A tryptophan on a β-strand, beside the nonpolar face of a helix and among acidic side chains, marked the site addressed here on the ribonuclease E inhibitor RraB from Chitinophaga. The binder was a 126-residue nanobody. All structures and outcomes below came from a computational model and, although plausible, have not been checked by experiment.

The target sequence, possibly a single domain of the protein: MTEKEVLIKKVVNEQLENIDGIISILGKKGKTEGSELLLLFYFFSSEENKLKVLENRLLNLGFTEEDLYEDEGDFSLDIEYETRFSKKSIVDIITTVSTLCVELDVEFDGWEAEV

The starting nanobody: QVQLVESGGGLVQAGGSLRLSCAASGRDFSRSPMGWFRQAQGKEREFVATIRGRGSRTYYTNSVKGRFTISRDDATNTVYLQMNSLKPEDTAIYYCAANDNPNSFLPGEEEIYDYWGQGTQVTVSS

Folding the sequences together gives this model.
């Protein structure tokens, strides 16, 4: 297992640590398998160009509503992804995003689901 | 040994203002969401506002939008709630809350917050 593969798994595990809790709460709020789900993703870097590369990659994957801005000496990227509610869909997109962040040396600051 | 300590509550006339503070200790919450919930006597606790750790994204329940402002000071590990144009309906115990898992988030959902303060009373007289 390469150094990058180890780091990708670490990031994925951190980002999915509470996934079963999130799924349970969404279910209690009326989400069922196949319901529309909006995910919001947050990234930062000290290097704006790294975020611009990430932004372009994410837009090509169907992400939308990007907002790249400067915040207290760093740069931040906020972006959205529409999907269907399922654990598999969430895990797959989190894995894709985590892989890109490791490849591009961008910090994955977290994600949220809109209820 | 995480502690969240609210302050700034009290009695105020309708139309007045109060600023609540929540000082967090025992952990750095600069990357974690922090927020405010409130519970009026005889009612379930309800979401008021939350703010993300990085950036300035904020979330508010509809009844407080335009009147309340949440903010944070990461240097002091503190979150604030500026409450303007207060109404008697805002009377409640206000609780500070913080999320232990900053990587995934449902901002208005009480169940995702791991740490809670003891609360501070806000009473708005007519």

Residues are numbered sequentially along each chain, without an antibody numbering scheme. The nanobody's CDR2 lay against the target's acidic sheet, while CDR3 followed the strand bearing target W111 and reached the helix carrying target I22 and I25. Each mutant was built on the best design so far, called the template, and compared with it.

The first mutant was N101→P/E109→R, in CDR3. N101 only grazed the target, whereas E109 rested on target I25 and formed a salt bridge with target K29. Computed binding fell sharply, and the model could not place the nanobody reliably. An arginine facing a lysine would be repelled, and proline could have distorted the loop, but the two effects could not be separated.

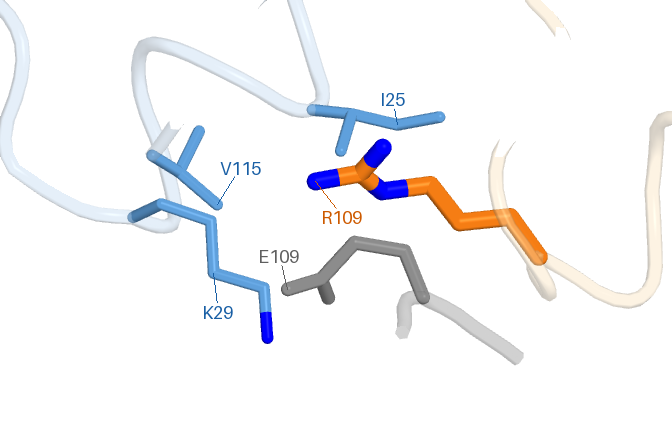
E109→R near target I25, K29 and V115, with the old side chain gray, the new one orange and target residues blue. Dashes in these pictures mark polar contacts in a single prediction; the discussion ignores those that don't recur across predictions.

R54→M replaced a CDR2 arginine that lay against target F44 and D109 and paired with target D74. This mutant was predicted to bind more weakly. Methionine only brushed the surface, and the salt bridge from binder R52 to target E112 also disappeared. A long, uncharged side chain apparently could not stand in for a positive one on this acidic patch.

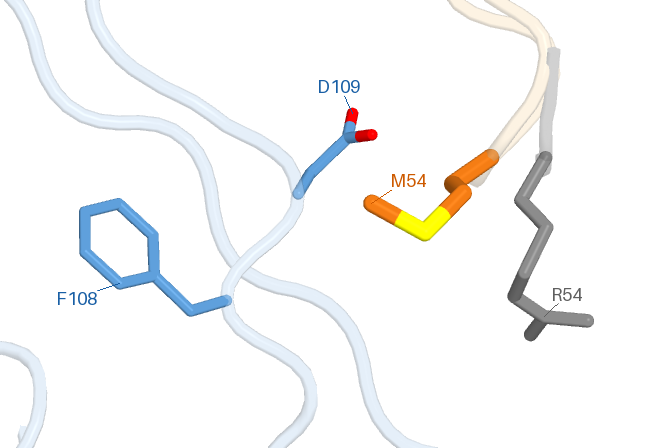
R54→M near target F108 and D109, with the old binder laid onto the new pose.

In N101→L/P107→F, the substitutions removed the peripheral asparagine and a CDR3 proline that sat against target E112. The pair scored below the template. Leucine hardly reached the target, and phenylalanine simply took over the contact with E112, while binder R52 and R57 lost salt bridges to target E112 and D78. The ring may have disturbed this charged network, although neither substitution was tested alone.

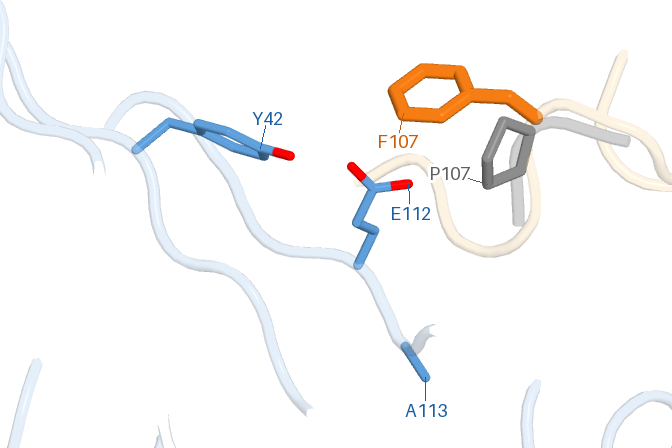
P107→F near target Y42, E112 and A113.

R52→Y/S104→L altered both loops. R52 had lain against target Y42 and bridged to target D109 and E112, and S104 had touched target I22 and W111. The change was expected to reduce affinity. Tyrosine kept only the Y42 contact, leucine met target N18 and I22 but left W111, and binder R54 lost its bridge to target D74. Removing a charge between acidic residues was a plausible cause, though leucine may have contributed.

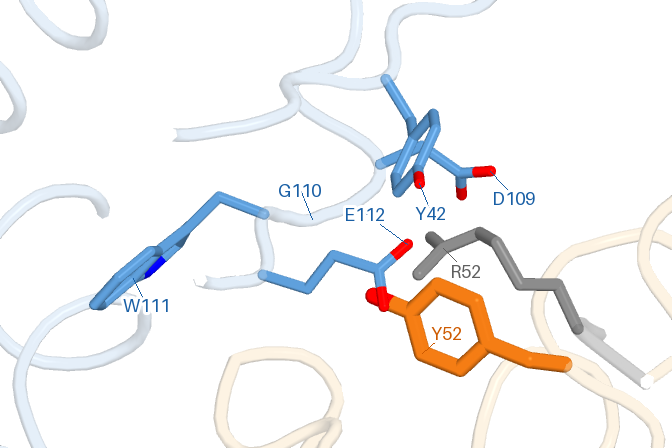
R52→Y near target Y42, D109, W111 and E112.

F105→S/L106→I changed adjacent CDR3 residues. F105 had bonded to target W111 through its backbone, and L106 had nestled among target I22, I25 and A113. Computed binding went up greatly, and this mutant became the template. S105 formed main-chain hydrogen bonds with target A113 as well as W111, and I106 extended the nonpolar contact to target L26. Shedding an unused ring and adding a β-branched residue, which favors an extended backbone, may have helped the loop pair with the strand. Neither substitution could be credited separately.

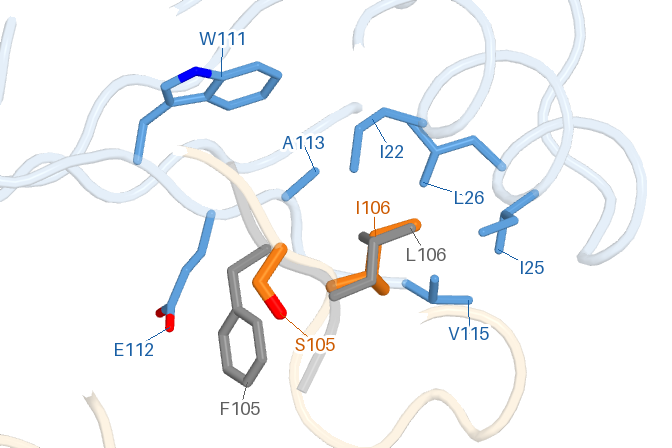
F105→S and L106→I near target I22, I25, L26, W111 and A113.

S104→G removed the small side chain touching target I22 and W111. Predicted affinity hardly moved, and serine was retained. Glycine formed a backbone hydrogen bond with W111 while binder N103 lost its own, so one interaction seemed to be traded for another. The serine side chain was probably dispensable.

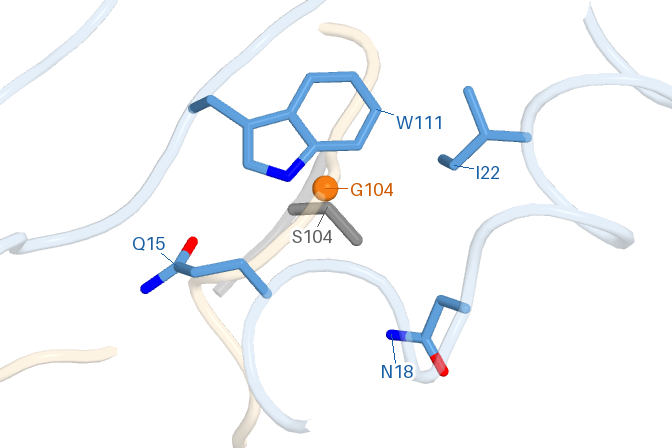
S104→G near target Q15, N18, I22 and W111.

P107→R returned to the proline resting on target E112. The mutant was predicted to bind more tightly and became the template. Arginine lay along target L40, hydrogen-bonded to target Y42 and formed salt bridges with target E112 and E114. Its backbone also bonded to target A113, and unlike proline it had an amide hydrogen to offer. Complementary charge and longer strand pairing probably outweighed the contacts given up by binder R52 and Y59.

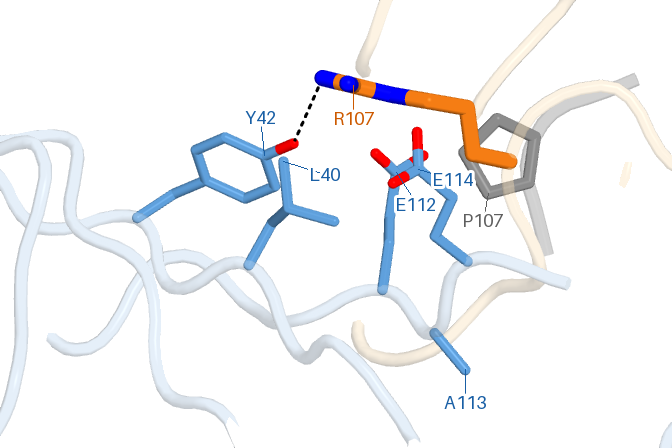
P107→R near target L40, Y42, E112, A113 and E114.

R31→M/I106→W replaced a CDR1 arginine, by now paired with target D109, and the isoleucine lodged among target I22, I25, L26 and A113. By the model, this mutant was far less likely to bind. No dependable pose emerged, leaving no new contacts to inspect. Tryptophan may have been too large for the space between helix and strand, although a salt bridge was removed at the same time.

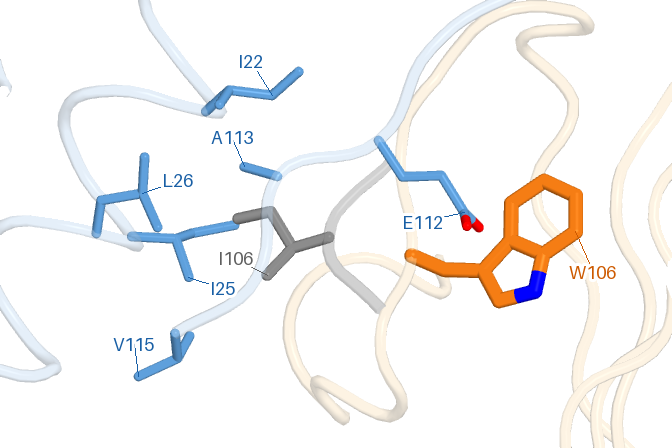
I106→W near target I22, I25, L26 and A113, with the mutant laid onto the template's pose.

S105→M lengthened a residue that touched target E112 and paired through its backbone with target W111 and A113. Computed binding went down. Methionine preserved these interactions, but binder I106 lost contact with A113, and binder R54 lost a hydrogen bond to target S76. The extra bulk found no new partner and may have nudged the loop out of its best fit.

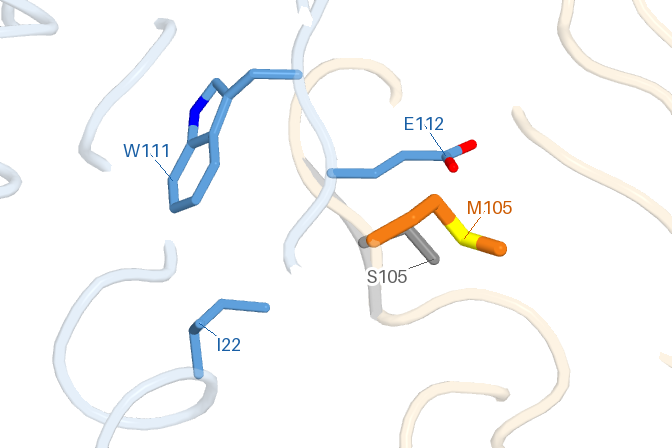
S105→M near target I22, W111 and E112.

S56→H/S104→L enlarged a CDR2 serine that skimmed target D71 and E72 and the CDR3 serine against target W111. The result scored far below the template. Histidine remained peripheral, while leucine added contacts with target N18 and I22. Binder R52 exchanged its salt bridge with target E112 for one with D109. Crowding may have shifted the interface, but the contacts did not explain so large a drop.

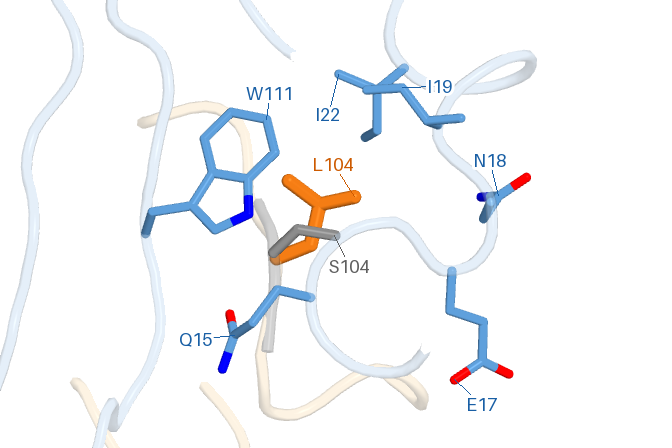
S104→L near target Q15, N18, I22 and W111.

R54→Q/S104→L combined the same replacement of the serine on target W111 with removal of the arginine that contacted target F44, D74, S76 and D109. It was expected to reduce affinity severely. Glutamine made no lasting contact, leucine lay on target I22 and I25 instead of W111, and binder N103 lost hydrogen bonds to target E14 and Q15. As with methionine at 54, the missing charge probably mattered. Leucine at 104 was also suspect, though it had never been tested alone.

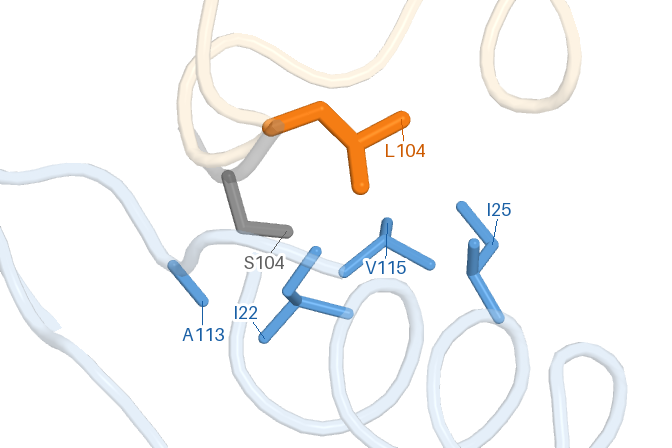
S104→L near target I22, I25, A113 and V115, with the old binder laid onto the new pose.

R31→T removed the CDR1 salt bridge to target D109 on its own. The mutant scored level with the template, which was kept. Threonine made no persistent contact, so the bridge seemed to be worth little. This pointed to tryptophan as the likelier culprit in R31→M/I106→W.

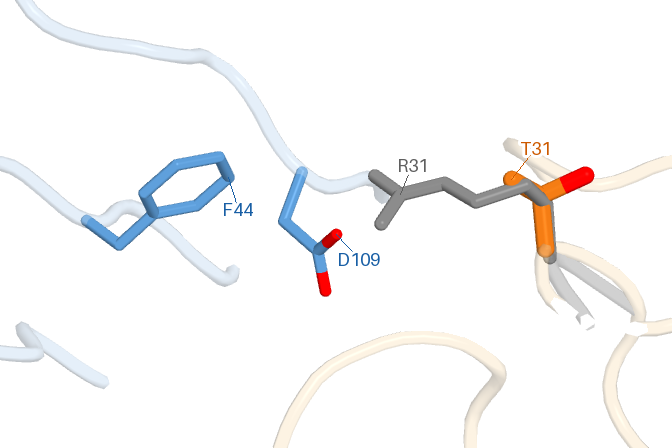
R31→T near target F44 and D109.

S104→P/R107→L replaced the serine against target W111 and the arginine engaging target L40, Y42, E112 and E114. Much weaker binding was predicted. Proline still touched W111, and leucine kept the backbone bond to target A113 and lay against E114, but the salt bridges and the Y42 hydrogen bond from this position vanished. Their loss agreed with the earlier benefit of arginine, although proline may also have strained the loop.

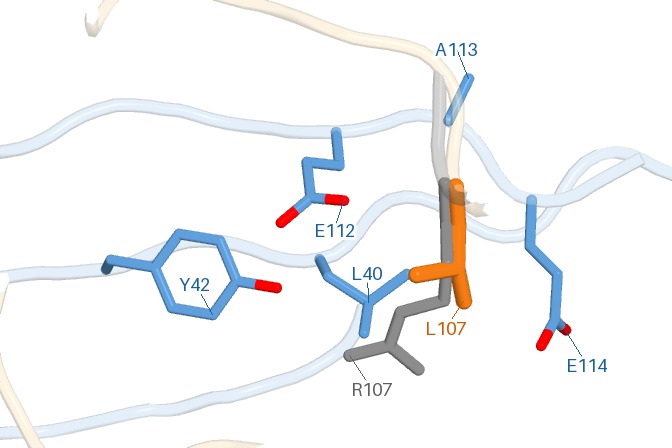
R107→L near target L40, Y42, E112, A113 and E114.

I106→F exchanged only the isoleucine seated among target I22, I25, L26 and A113. Computed binding dropped steeply. Phenylalanine touched the same residues, but hydrogen bonds from binder R52, R54 and N103 were lost. The pocket presumably held a ring only by displacing the nanobody, showing that unchanged neighbors need not mean an equally good fit.

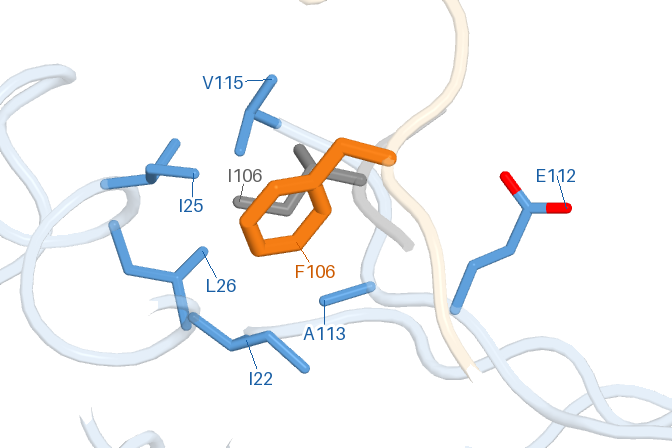
I106→F near target I22, I25, L26 and A113.

P33→I/I112→L changed a CDR1 proline with no regular target contact and a CDR3 isoleucine that touched target I25. The pair was expected to enhance affinity and was carried forward as the template. I33 barely reached target E112, whereas L112 covered target I22 as well as I25. Binder G55 and S56 also gained backbone hydrogen bonds to target D71 and Y69. Better coverage of the helix was a reasonable explanation, but I33 could also have helped by repositioning the loops.

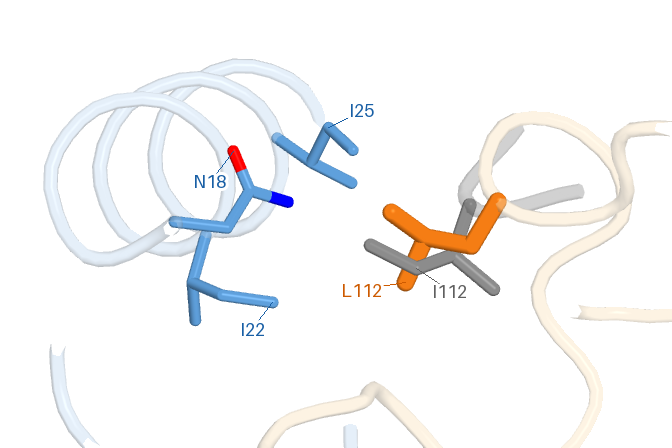
I112→L near target N18, I22 and I25.

S56→A/N103→S trimmed a serine that lay on target Y69 and bonded to it through the backbone, and an asparagine that touched target Q15 and made main-chain bonds to target W111. Computed binding was essentially unchanged, and the template stood. Both replacements preserved these contacts, probably because the hydrogen bonds did not depend on the side chains.

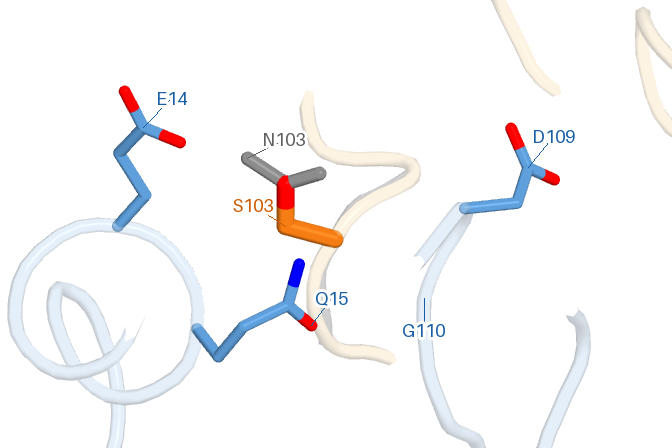
N103→S near target E14, Q15, D109 and G110.

The best design therefore carried P33→I/F105→S/L106→I/P107→R/I112→L. It was predicted to bind far more tightly than the starting nanobody, with a confidently modelled interface.

Its sequence: QVQLVESGGGLVQAGGSLRLSCAASGRDFSRSIMGWFRQAQGKEREFVATIRGRGSRTYYTNSVKGRFTISRDDATNTVYLQMNSLKPEDTAIYYCAANDNPNSSIRGEEELYDYWGQGTQVTVSS

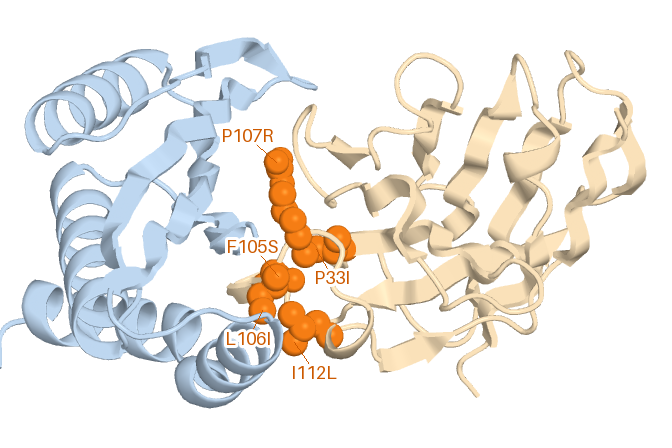
The final complex, with the target pale blue, the binder pale orange and side chains that differ from the start shown as orange spheres.

The predictions favored a binder whose CDR3 backbone, from 103 to 107, paired with the target strand at W111 and A113. Small residues suited binder positions 104 and 105, while branched aliphatic residues, isoleucine at 106 and leucine at 112, covered the helix around target I22, I25 and L26. The acidic sheet was best met by arginines at binder 52, 54 and 107, facing target E112 and D74, with R57 also bridging to target D78. Binder E109 and E111 supplied the opposite charge to target K29 and K28. Binder positions 31, 56 and 103 tolerated the smaller residues tried.

The model disfavored aromatic rings at 106, extra bulk at 105 and loss of charge at 54. On the weaker evidence of paired substitutions, it also argued against leucine or proline at 104, uncharged residues at 52 or 107, and a positive charge at 109.